Effects of binder mutations at the interface between a nanobody and an 8-oxo-dGTP diphosphatase

The target is the 8-oxo-dGTP diphosphatase of Paenibacillus sp. BC26, and the binder is a nanobody; residues are numbered sequentially along each chain as shown.

Target sequence: MERTSDATGCTIFDEFGRILLVHHTYGKKKWAIPGGVVESGESSWEAAVRECREEIKIEVTDLSLSGVYFLSHRDAYVFIFRANEFSGIPTPDGKEINEYAILI

Starting nanobody, the first template: DVQLVESGGGLVQPGGSLRLSCAYSGSIFLVFNADWYRQAPGKERELVAGILPGYNKVADSTNYADSVKGRFTISRDSAKNTVYLQMNSLKPEDTAVYYCNADVLSALEIYNYWGQGTQVTVSS

Computed backbone of the complex, before any changes:
Amino acid sequence: MERTSDATGCTIFDEFGRILLVHHTYGKKKWAIPGGVVESGESSWEAAVRECREEIKIEVTDLSLSGVYFLSHRDAYVFIFRANEFSGIPTPDGKEINEYAILI
Amino acid sequence: DVQLVESGGGLVQPGGSLRLSCAYSGSIFLVFNADWYRQAPGKERELVAGILPGYNKVADSTNYADSVKGRFTISRDSAKNTVYLQMNSLKPEDTAVYYCNADVLSALEIYNYWGQGTQVTVSS
Repeated sequence: MERTSDATGCTIFDEFGRILLVHHTYGKKKWAIPGGVVESGESSWEAAVRECREEIKIEVTDLSLSGVYFLSHRDAYVFIFRANEFSGIPTPDGKEINEYAILI
Repeated sequence: DVQLVESGGGLVQPGGSLRLSCAYSGSIFLVFNADWYRQAPGKERELVAGILPGYNKVADSTNYADSVKGRFTISRDSAKNTVYLQMNSLKPEDTAVYYCNADVLSALEIYNYWGQGTQVTVSS
């Protein structure tokens, strides 16, 4: 199985414990946490911050690592972070993301 | 990759009790909700009970169908990756196949999974 690029994402909870999800316009068009592929020259946490900014205009200012998962079918790692501090109002980018939801 | 397996069904007399379990396995990061549904022969599958795990100091939230309030209790044990349905004061109309269903974070995406079901029969 060929290795693919590692992926990263960030869980963002509001004060009521509800999680922020985004809806992709491409691929399987699934609901997901903000995130994407870790690019060359950046760490997984840098990528998580960048993806939140790019996809929904949320600036994550403090985060912690929640888990690391190896996906054998992709031969790649997925890094999951939690946003401890963040600012902004979720605003889908209109290109890769067309909706957001806060799940109760 | 993710699998939900129900257990604990069986034959019980009216007024009896059963405890159903739904065990998760696989690469699960978070569970967003877990529900018990049931389907009696010739009827549509109906929601019985749901649990929304609380995170960030928020308590779990539960909901129940009117027909089971006060008799059934949904709960979870995150250490065992298991959701339970305690069924007390069982009635013949509770006879059905019971299914668990959960929305989970696996990798970066939300997936919905169903278990295979477990039969509950309430009969004298």

All structures and binding outcomes described here are computed predictions, not laboratory measurements.

Round 1 tests F29Y in CDR1. In the template, the binder's Phe29 packs against Ser66, Tyr69 and Ile80 of the target. The predicted effect is neutral, so the template stays unchanged. Tyr29 keeps all three packing contacts and adds a hydrogen bond to the target's Ser66. The likely reading is that the ring does most of the work in both versions, and that one extra polar contact at this largely apolar spot brings little net gain.

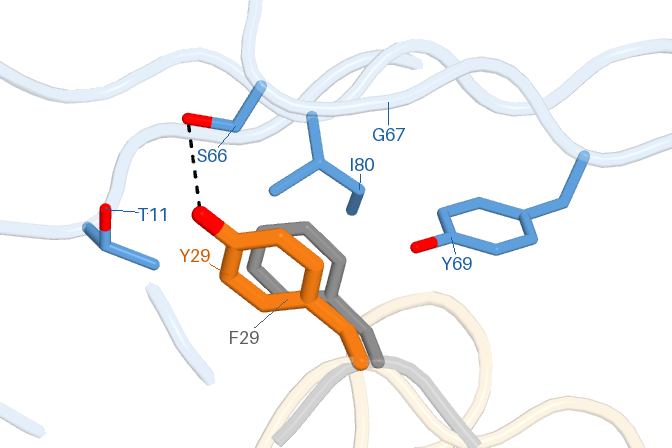
Close-up of F29Y, with the old side chain in gray, the new one in orange and target residues including Ser66, Tyr69 and Ile80 in blue. In every panel, a dashed line is a polar contact in that particular model; the description keeps to bonds found in a majority of the models.

Round 2 combines F32V/L105N. Phe32, in CDR1, packs on the target's Ile19, while Leu105, in CDR3, packs on its Ile33. The pair is predicted to be tolerated, with no real change, and is not carried forward. Val32 now rests on the target's Leu103, and Asn105 has no lasting contact. Elsewhere in the binder, Phe29 reaches Ile33, Leu30 reaches Ile19 and Glu109 reaches Ala32. These new contacts may offset what is lost, though the separate effects of the two mutations cannot be told apart.

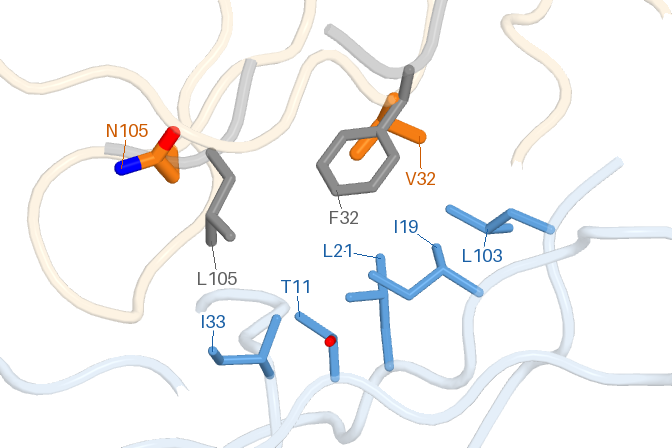
Close-up of F32V/L105N beside target residues Ile19, Leu21, Ile33 and Leu103.

Round 3 introduces L108F in CDR3. The template's Leu108 is surrounded by Thr8, Ile33, Gly35 and Val78 of the target, and its backbone hydrogen-bonds with the backbone of Ile33. The modelled interface deteriorates, and the template keeps its leucine. The model does not settle on a reliable position for Phe108. Both side chains are apolar, so size is the more likely problem: a bulky ring may not fit where leucine is already enclosed.

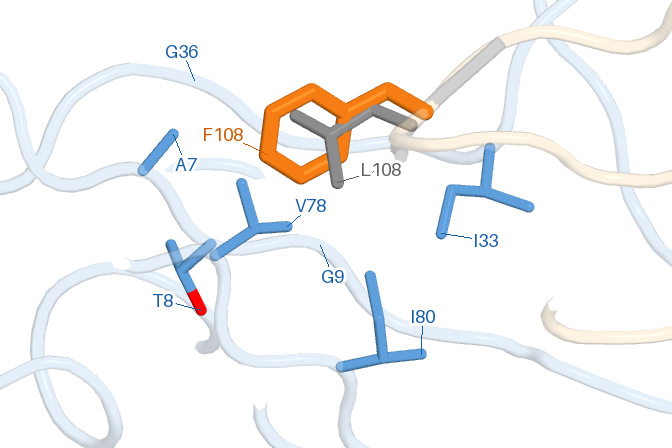
Close-up of L108F with target residues including Thr8, Ile33 and Val78.

Round 4 pairs I28R/Y55F. Ile28, in CDR1, makes only a marginal contact with the target's Tyr69, whereas Tyr55, in CDR2, packs on its Phe13. The pair is predicted to diminish binding, and the template is retained. Neither Arg28 nor Phe55 can be placed with confidence. The phenylalanine differs from tyrosine only by a lost hydroxyl, and the arginine brings a charge close to an aromatic residue; either could contribute, and this round does not separate them.

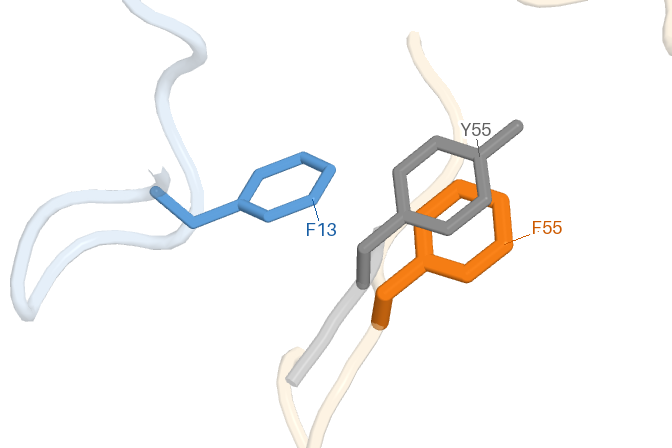
Close-up of Y55F near the target's Phe13, with the variant laid onto the pose of the earlier design.

Round 5 places two polar residues in CDR1 with F29N/L30D. Phe29 packs on the target's Ser66, Tyr69 and Ile80, and its neighbor Leu30 lightly touches Thr11, Phe13 and Ile19. The predicted effect is negative, so neither mutation is kept. Asn29 and Asp30 both lack a dependable modelled position. Most of the target residues here are apolar or aromatic, and a polar side chain beside a charged one probably offers them little in exchange for the lost hydrophobic packing.

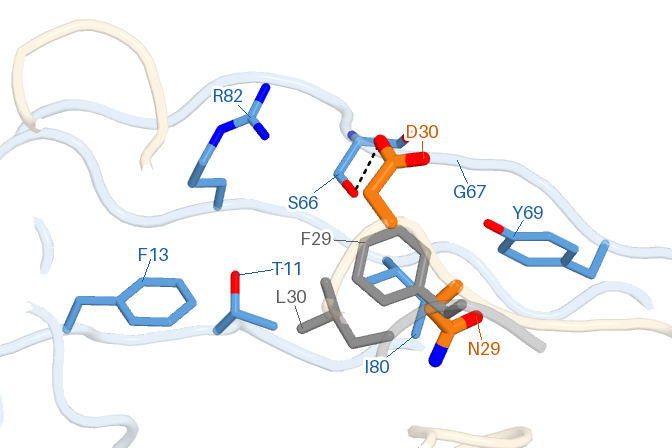
Close-up of F29N/L30D with target residues including Phe13, Ser66, Tyr69 and Ile80.

Round 6 exchanges two CDR1 aromatics for branched aliphatic residues, F29V/F32I. As before, Phe29 packs on the target's Ser66, Tyr69 and Ile80, and Phe32 on its Ile19. The modelled interface improves, and both mutations enter the template. Val29 keeps Tyr69 and Ile80 but gives up Ser66; Ile32 keeps Ile19 and adds Leu103. In CDR3, Leu108 loses its contact with Gly35. Compact apolar side chains may suit this surface better than large rings, but the gain belongs to the pair.

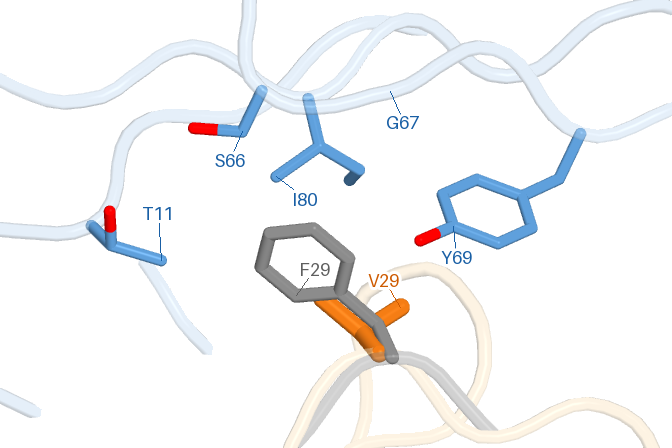
Close-up of F29V with target residues including Ser66, Tyr69 and Ile80.

Round 7 applies L30V to the new template. Leu30, in CDR1, now packs on the target's Phe13. The modelled interaction gets weaker, and Leu30 is kept. Val30 loses Phe13 and has only a glancing contact with Thr11. Valine is as apolar as this spot seems to require but shorter than leucine, so lost reach is the probable cause.

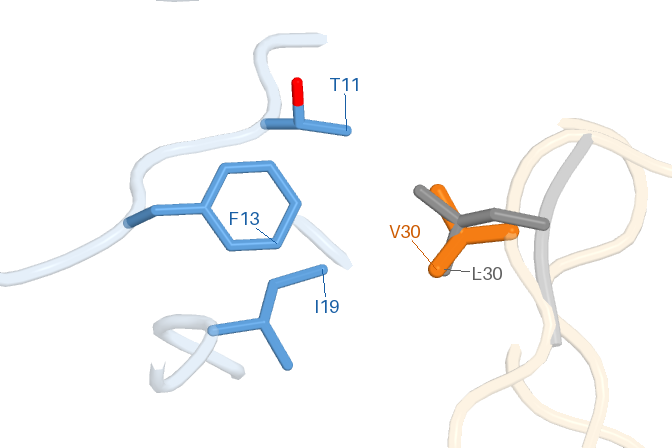
Close-up of L30V with target residues Thr11, Phe13 and Ile19.

Round 8 changes two loops at once with L52A/Y111L. Leu52, in CDR2, packs on the target's Ile104, and Tyr111, in CDR3, lies against its Lys30. Together the mutations are predicted to be damaging, and they are dropped. The model gives no trustworthy position for Ala52 or Leu111. Alanine has much less apolar surface to offer Ile104, and leucine lacks the aromatic ring that tyrosine presents to Lys30. Either loss could matter, and the round cannot apportion them.

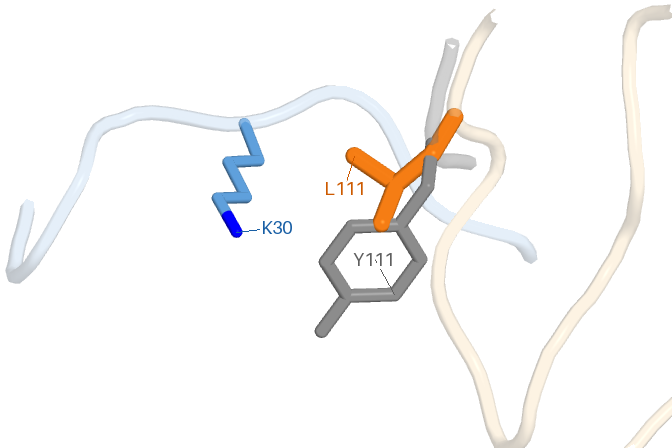
Close-up of Y111L beside the target's Lys30.

Round 9 makes the small change S27T in CDR1. Ser27 sits at the margin of the interface, with only a slight contact to the target's Tyr69. The mutation is predicted to be advantageous and is carried forward. Thr27 packs properly on Tyr69. Threonine keeps the hydroxyl of serine and adds a methyl group, and this extra apolar surface against the aromatic ring is a plausible source of the gain.

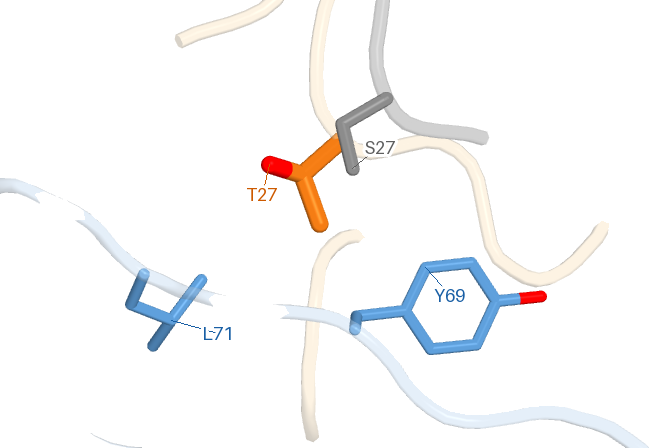
Close-up of S27T with target residues Tyr69 and Leu71.

Round 10 tests G54K in CDR2, where the template's Gly54 has no lasting contact with the target. The predicted outcome is essentially level, so the glycine remains for now. The side chain of Lys54 packs on the target's Ile104 and hydrogen-bonds to its backbone. Thr27 also gains Leu71 and Leu108 gains Gly35, but Val58 loses Gly17. That loss may cancel part of the benefit, although the contacts alone do not fully account for the result.

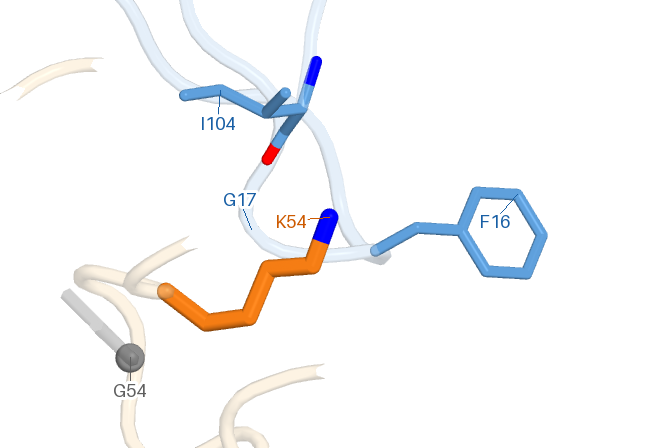
Close-up of G54K with target residues Phe16, Gly17 and Ile104.

Round 11 joins K57G/I110V. Lys57, in CDR2, has no steady contact with the target. Ile110, in CDR3, packs on the target's Leu21 and shares a backbone-to-backbone hydrogen bond with Trp31. The modelled interface hardly changes, and the template stands. Gly57 remains without contact, while Val110 preserves both the Leu21 packing and the Trp31 hydrogen bond. Valine and isoleucine are similar in shape and polarity, which fits the flat result.

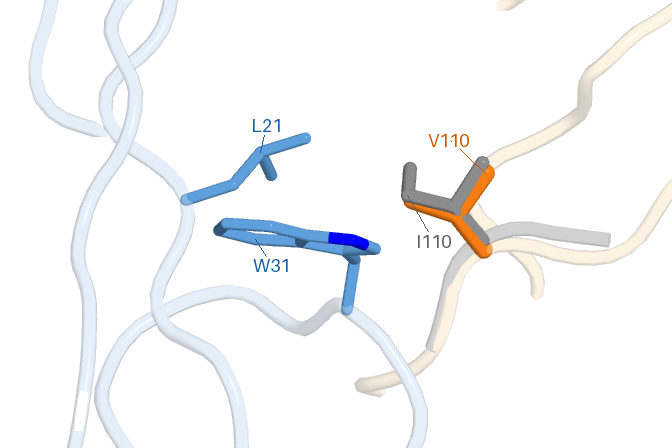
Close-up of I110V with target residues Leu21 and Trp31.

Round 12 brings lysine back at position 54 alongside a change at its neighbor, P53T/G54K. In the template, neither Pro53 nor Gly54 has a steady contact with the target. The pair is predicted to boost binding by a large margin, and both mutations join the template. Thr53 only grazes the target's Gly17, but Lys54 packs on Gly17 and Ile104. Tyr55 gains packing and a backbone-to-backbone hydrogen bond with Gly17, and Leu108 regains Gly35. Since G54K alone made no difference in the earlier template, the lysine does not explain the gain by itself. Replacing rigid proline may let the loop settle more closely on the target, but P53T is not tested alone.

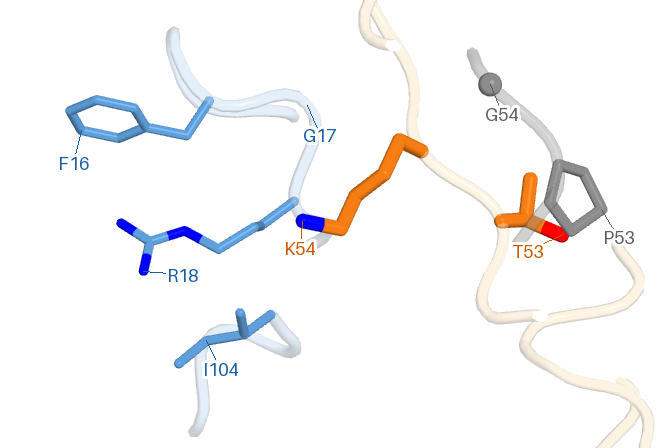
Close-up of P53T/G54K with target residues Phe16, Gly17, Arg18 and Ile104.

Round 13 combines D103N/E109R in CDR3. Asp103 does not touch the target steadily, and Glu109 packs on the target's oppositely charged Lys30. The pair is predicted to be neutral, and the template is left as it was. Asn103 still makes no steady contact, and Arg109 only brushes Lys30, Trp31 and Ala32. Reversing the charge beside a lysine might be expected to cost something; the contacts do not show why it does not.

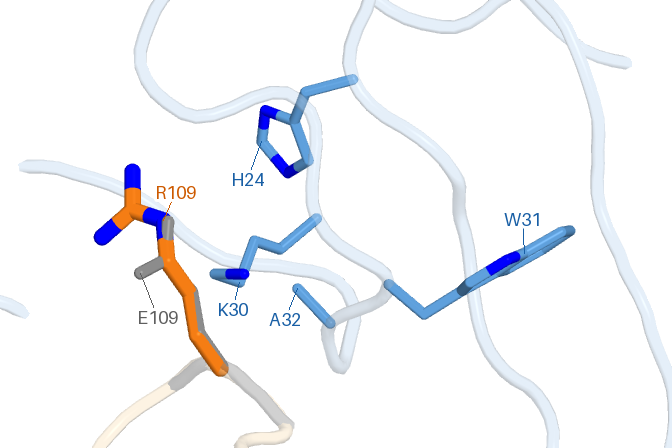
Close-up of E109R with target residues His24, Lys30, Trp31 and Ala32.

Round 14 isolates position 55 in CDR2 with Y55V. Tyr55 packs on the target's Phe13, Gly17 and Ile19, and its backbone hydrogen-bonds with that of Gly17. The modelled interaction becomes much weaker, and the tyrosine is retained. Val55 still packs on Phe13 and Gly17, but it loses Ile19 and the backbone hydrogen bond. Asn56 also loses its hydrogen bond to the backbone of Asp14, and Val58 loses Gly17. The smaller, non-aromatic side chain probably fills too little of the space that tyrosine occupies, with effects along the loop.

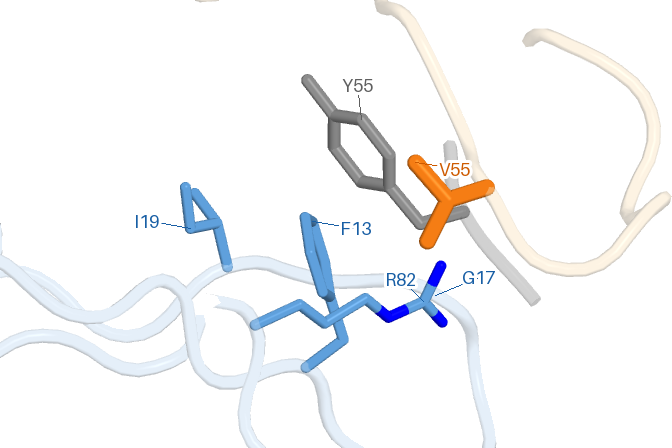
Close-up of Y55V with target residues Phe13, Gly17, Ile19 and Arg82.

Round 15 tries L30Y/Y55R, altering CDR1 and CDR2 together. Leu30 packs on the target's Phe13, a residue it shares with Tyr55, which also holds Gly17 and Ile19. The predicted effect is negative, and the template does not change. Tyr30 packs on both Phe13 and Ile19. Arg55 keeps Phe13 and the backbone hydrogen bond with Gly17, but it lies close to the target's Arg82. Lys54 gains Arg18, while Leu108 loses Gly35. Repulsion between the two arginines is a reasonable suspect, though the share due to Tyr30 is unknown.

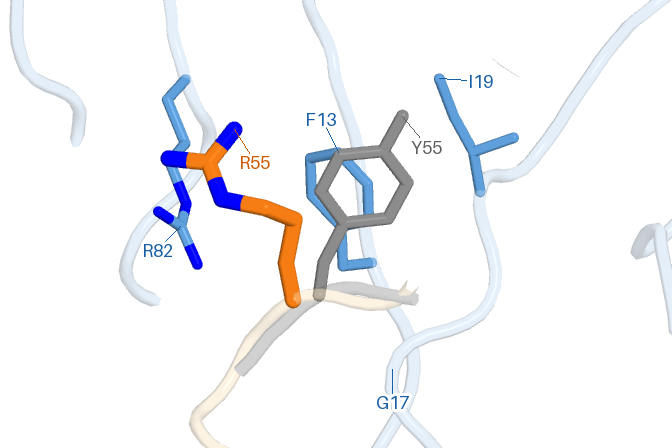
Close-up of Y55R with target residues Phe13, Gly17, Ile19 and Arg82.

Round 16 enlarges two apolar residues with V58F/A107V. Val58, in CDR2, packs on the target's Phe16 and Gly17; Ala107, in CDR3, packs on its Val78. The pair is predicted to weaken binding and is set aside. Both new side chains touch more of the target, Phe58 adding Glu15 and Val107 adding Tyr69. Lys54 also gains Arg18, and Leu108 gains Ile80. However, Asn56 loses its hydrogen bond to the backbone of Asp14, and Leu108 loses Thr8 and Gly35. The added bulk may push neighboring residues out of good positions, but which mutation is responsible remains open.

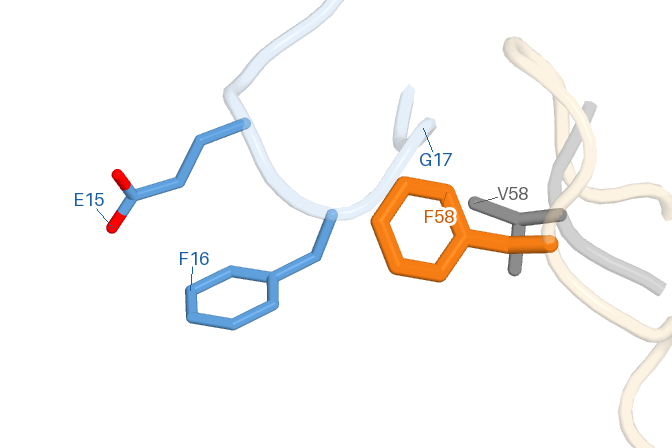
Close-up of V58F with target residues Glu15, Phe16 and Gly17.

Round 17 replaces the lysine at position 54 of CDR2, K54Y. Lys54 packs on the target's Gly17 and Ile104. The modelled interface deteriorates severely, and the lysine stays. Tyr54 keeps Ile104 and exchanges Gly17 for Arg18. Although Asn56 gains Gly17, Tyr55 loses its packing there, and Val58 loses both Phe16 and Gly17. A rigid aromatic ring in place of a flexible chain probably disturbs how the rest of the loop lies on the target.

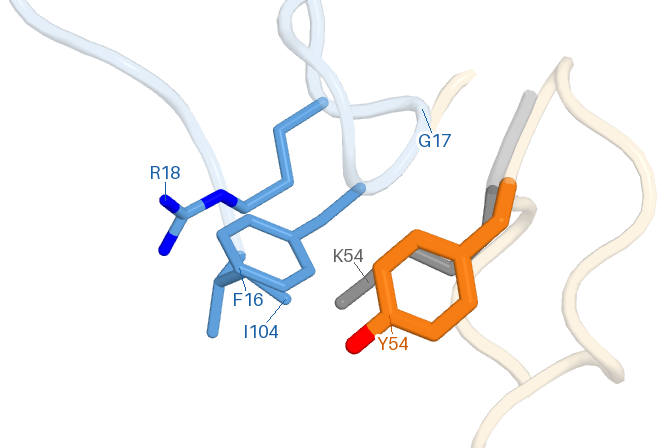
Close-up of K54Y with target residues Phe16, Gly17, Arg18 and Ile104.

Round 18 combines V58Y/L108H. Val58 packs on the target's Phe16 and Gly17, while Leu108 is enclosed by Thr8, Ile33, Gly35 and Val78 and has a backbone hydrogen bond with Ile33. The pair is predicted to be highly damaging, and the template is kept. Tyr58 packs on Glu15 and Phe16 and hydrogen-bonds to the backbone of Glu15. His108 retains the backbone bond but packs only on Ile33, and Asn56 loses its hydrogen bond to Asp14. Polar histidine is likely a poor substitute in the apolar CDR3 contact, yet the tyrosine may also contribute.

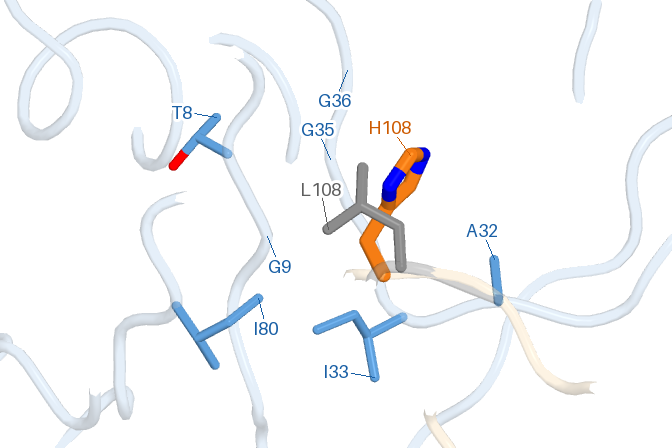
Close-up of L108H with target residues including Thr8, Ile33, Gly35 and Ile80.

Round 19 pairs N56R/V58P in CDR2. The side chain of Asn56 hydrogen-bonds to the target's Arg82 and to the backbone of Asp14, and Val58 packs on Phe16 and Gly17. The predicted effect is strongly negative, and neither mutation is accepted. Arg56 packs on Gly17 but makes neither of asparagine's hydrogen bonds, and Pro58 has no steady contact. The loss of polar and apolar contacts together plausibly explains the drop, without showing which mutation costs more.

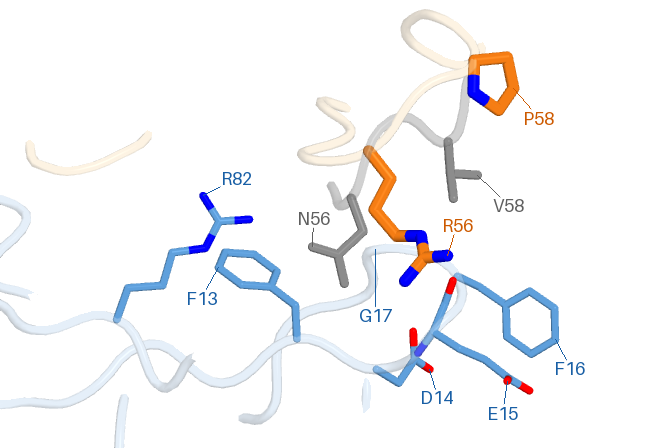
Close-up of N56R/V58P with target residues including Asp14, Phe16, Gly17 and Arg82.

The best design overall is therefore the template from round 12, which carries S27T, F29V, F32I, P53T and G54K. Its predicted binding is far better than that of the starting nanobody, and its modelled interface is confident.

Final nanobody: DVQLVESGGGLVQPGGSLRLSCAYSGTIVLVINADWYRQAPGKERELVAGILTKYNKVADSTNYADSVKGRFTISRDSAKNTVYLQMNSLKPEDTAVYYCNADVLSALEIYNYWGQGTQVTVSS

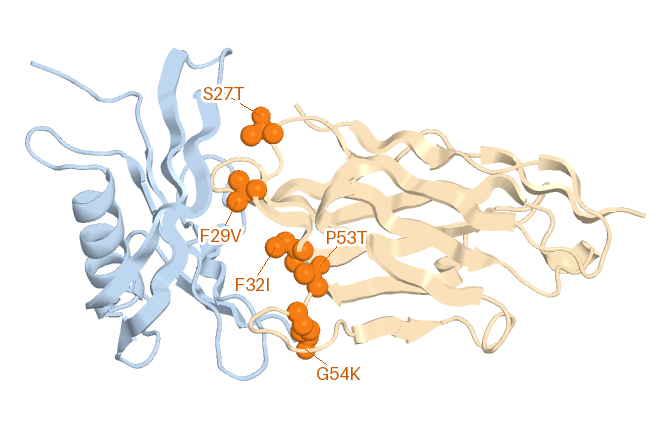
The whole final complex, with the target in pale blue, the binder in pale orange and the side chains that differ from the start as orange spheres.

Taken together, the predictions favor a binder that meets this target with a mostly apolar surface and a well-settled CDR2. In CDR1, position 27 benefits from the small extra bulk of threonine against Tyr69. Positions 29 and 32 favor valine and isoleucine as a pair, and position 30 needs the full length of leucine to reach Phe13. Polar or charged residues at 29 and 30 are best avoided, although they were tested only together.

CDR2 carries the contacts with the target loop from Phe13 to Gly17. Tyr55 is the clearest requirement, since valine alone is strongly unfavorable there. Lys54 works well with Thr53, but tyrosine does not replace it. Asn56 supplies hydrogen bonds, and Val58 a compact apolar contact; larger residues or proline at 58 all accompany losses, always alongside a second mutation. Leu52 appears useful against Ile104, with the same reservation.

In CDR3, Leu108 is the central apolar contact. Phenylalanine alone is unfavorable there, and histidine fares badly in combination. Position 110 accepts valine or isoleucine, while 105 and 109 appear more forgiving. Tyr111 is best left in place until it is tested alone. Overall, the predictions favor filling the apolar contacts without overfilling them, keeping added positive charge away from Arg82, and protecting the CDR2 backbone contact with Gly17.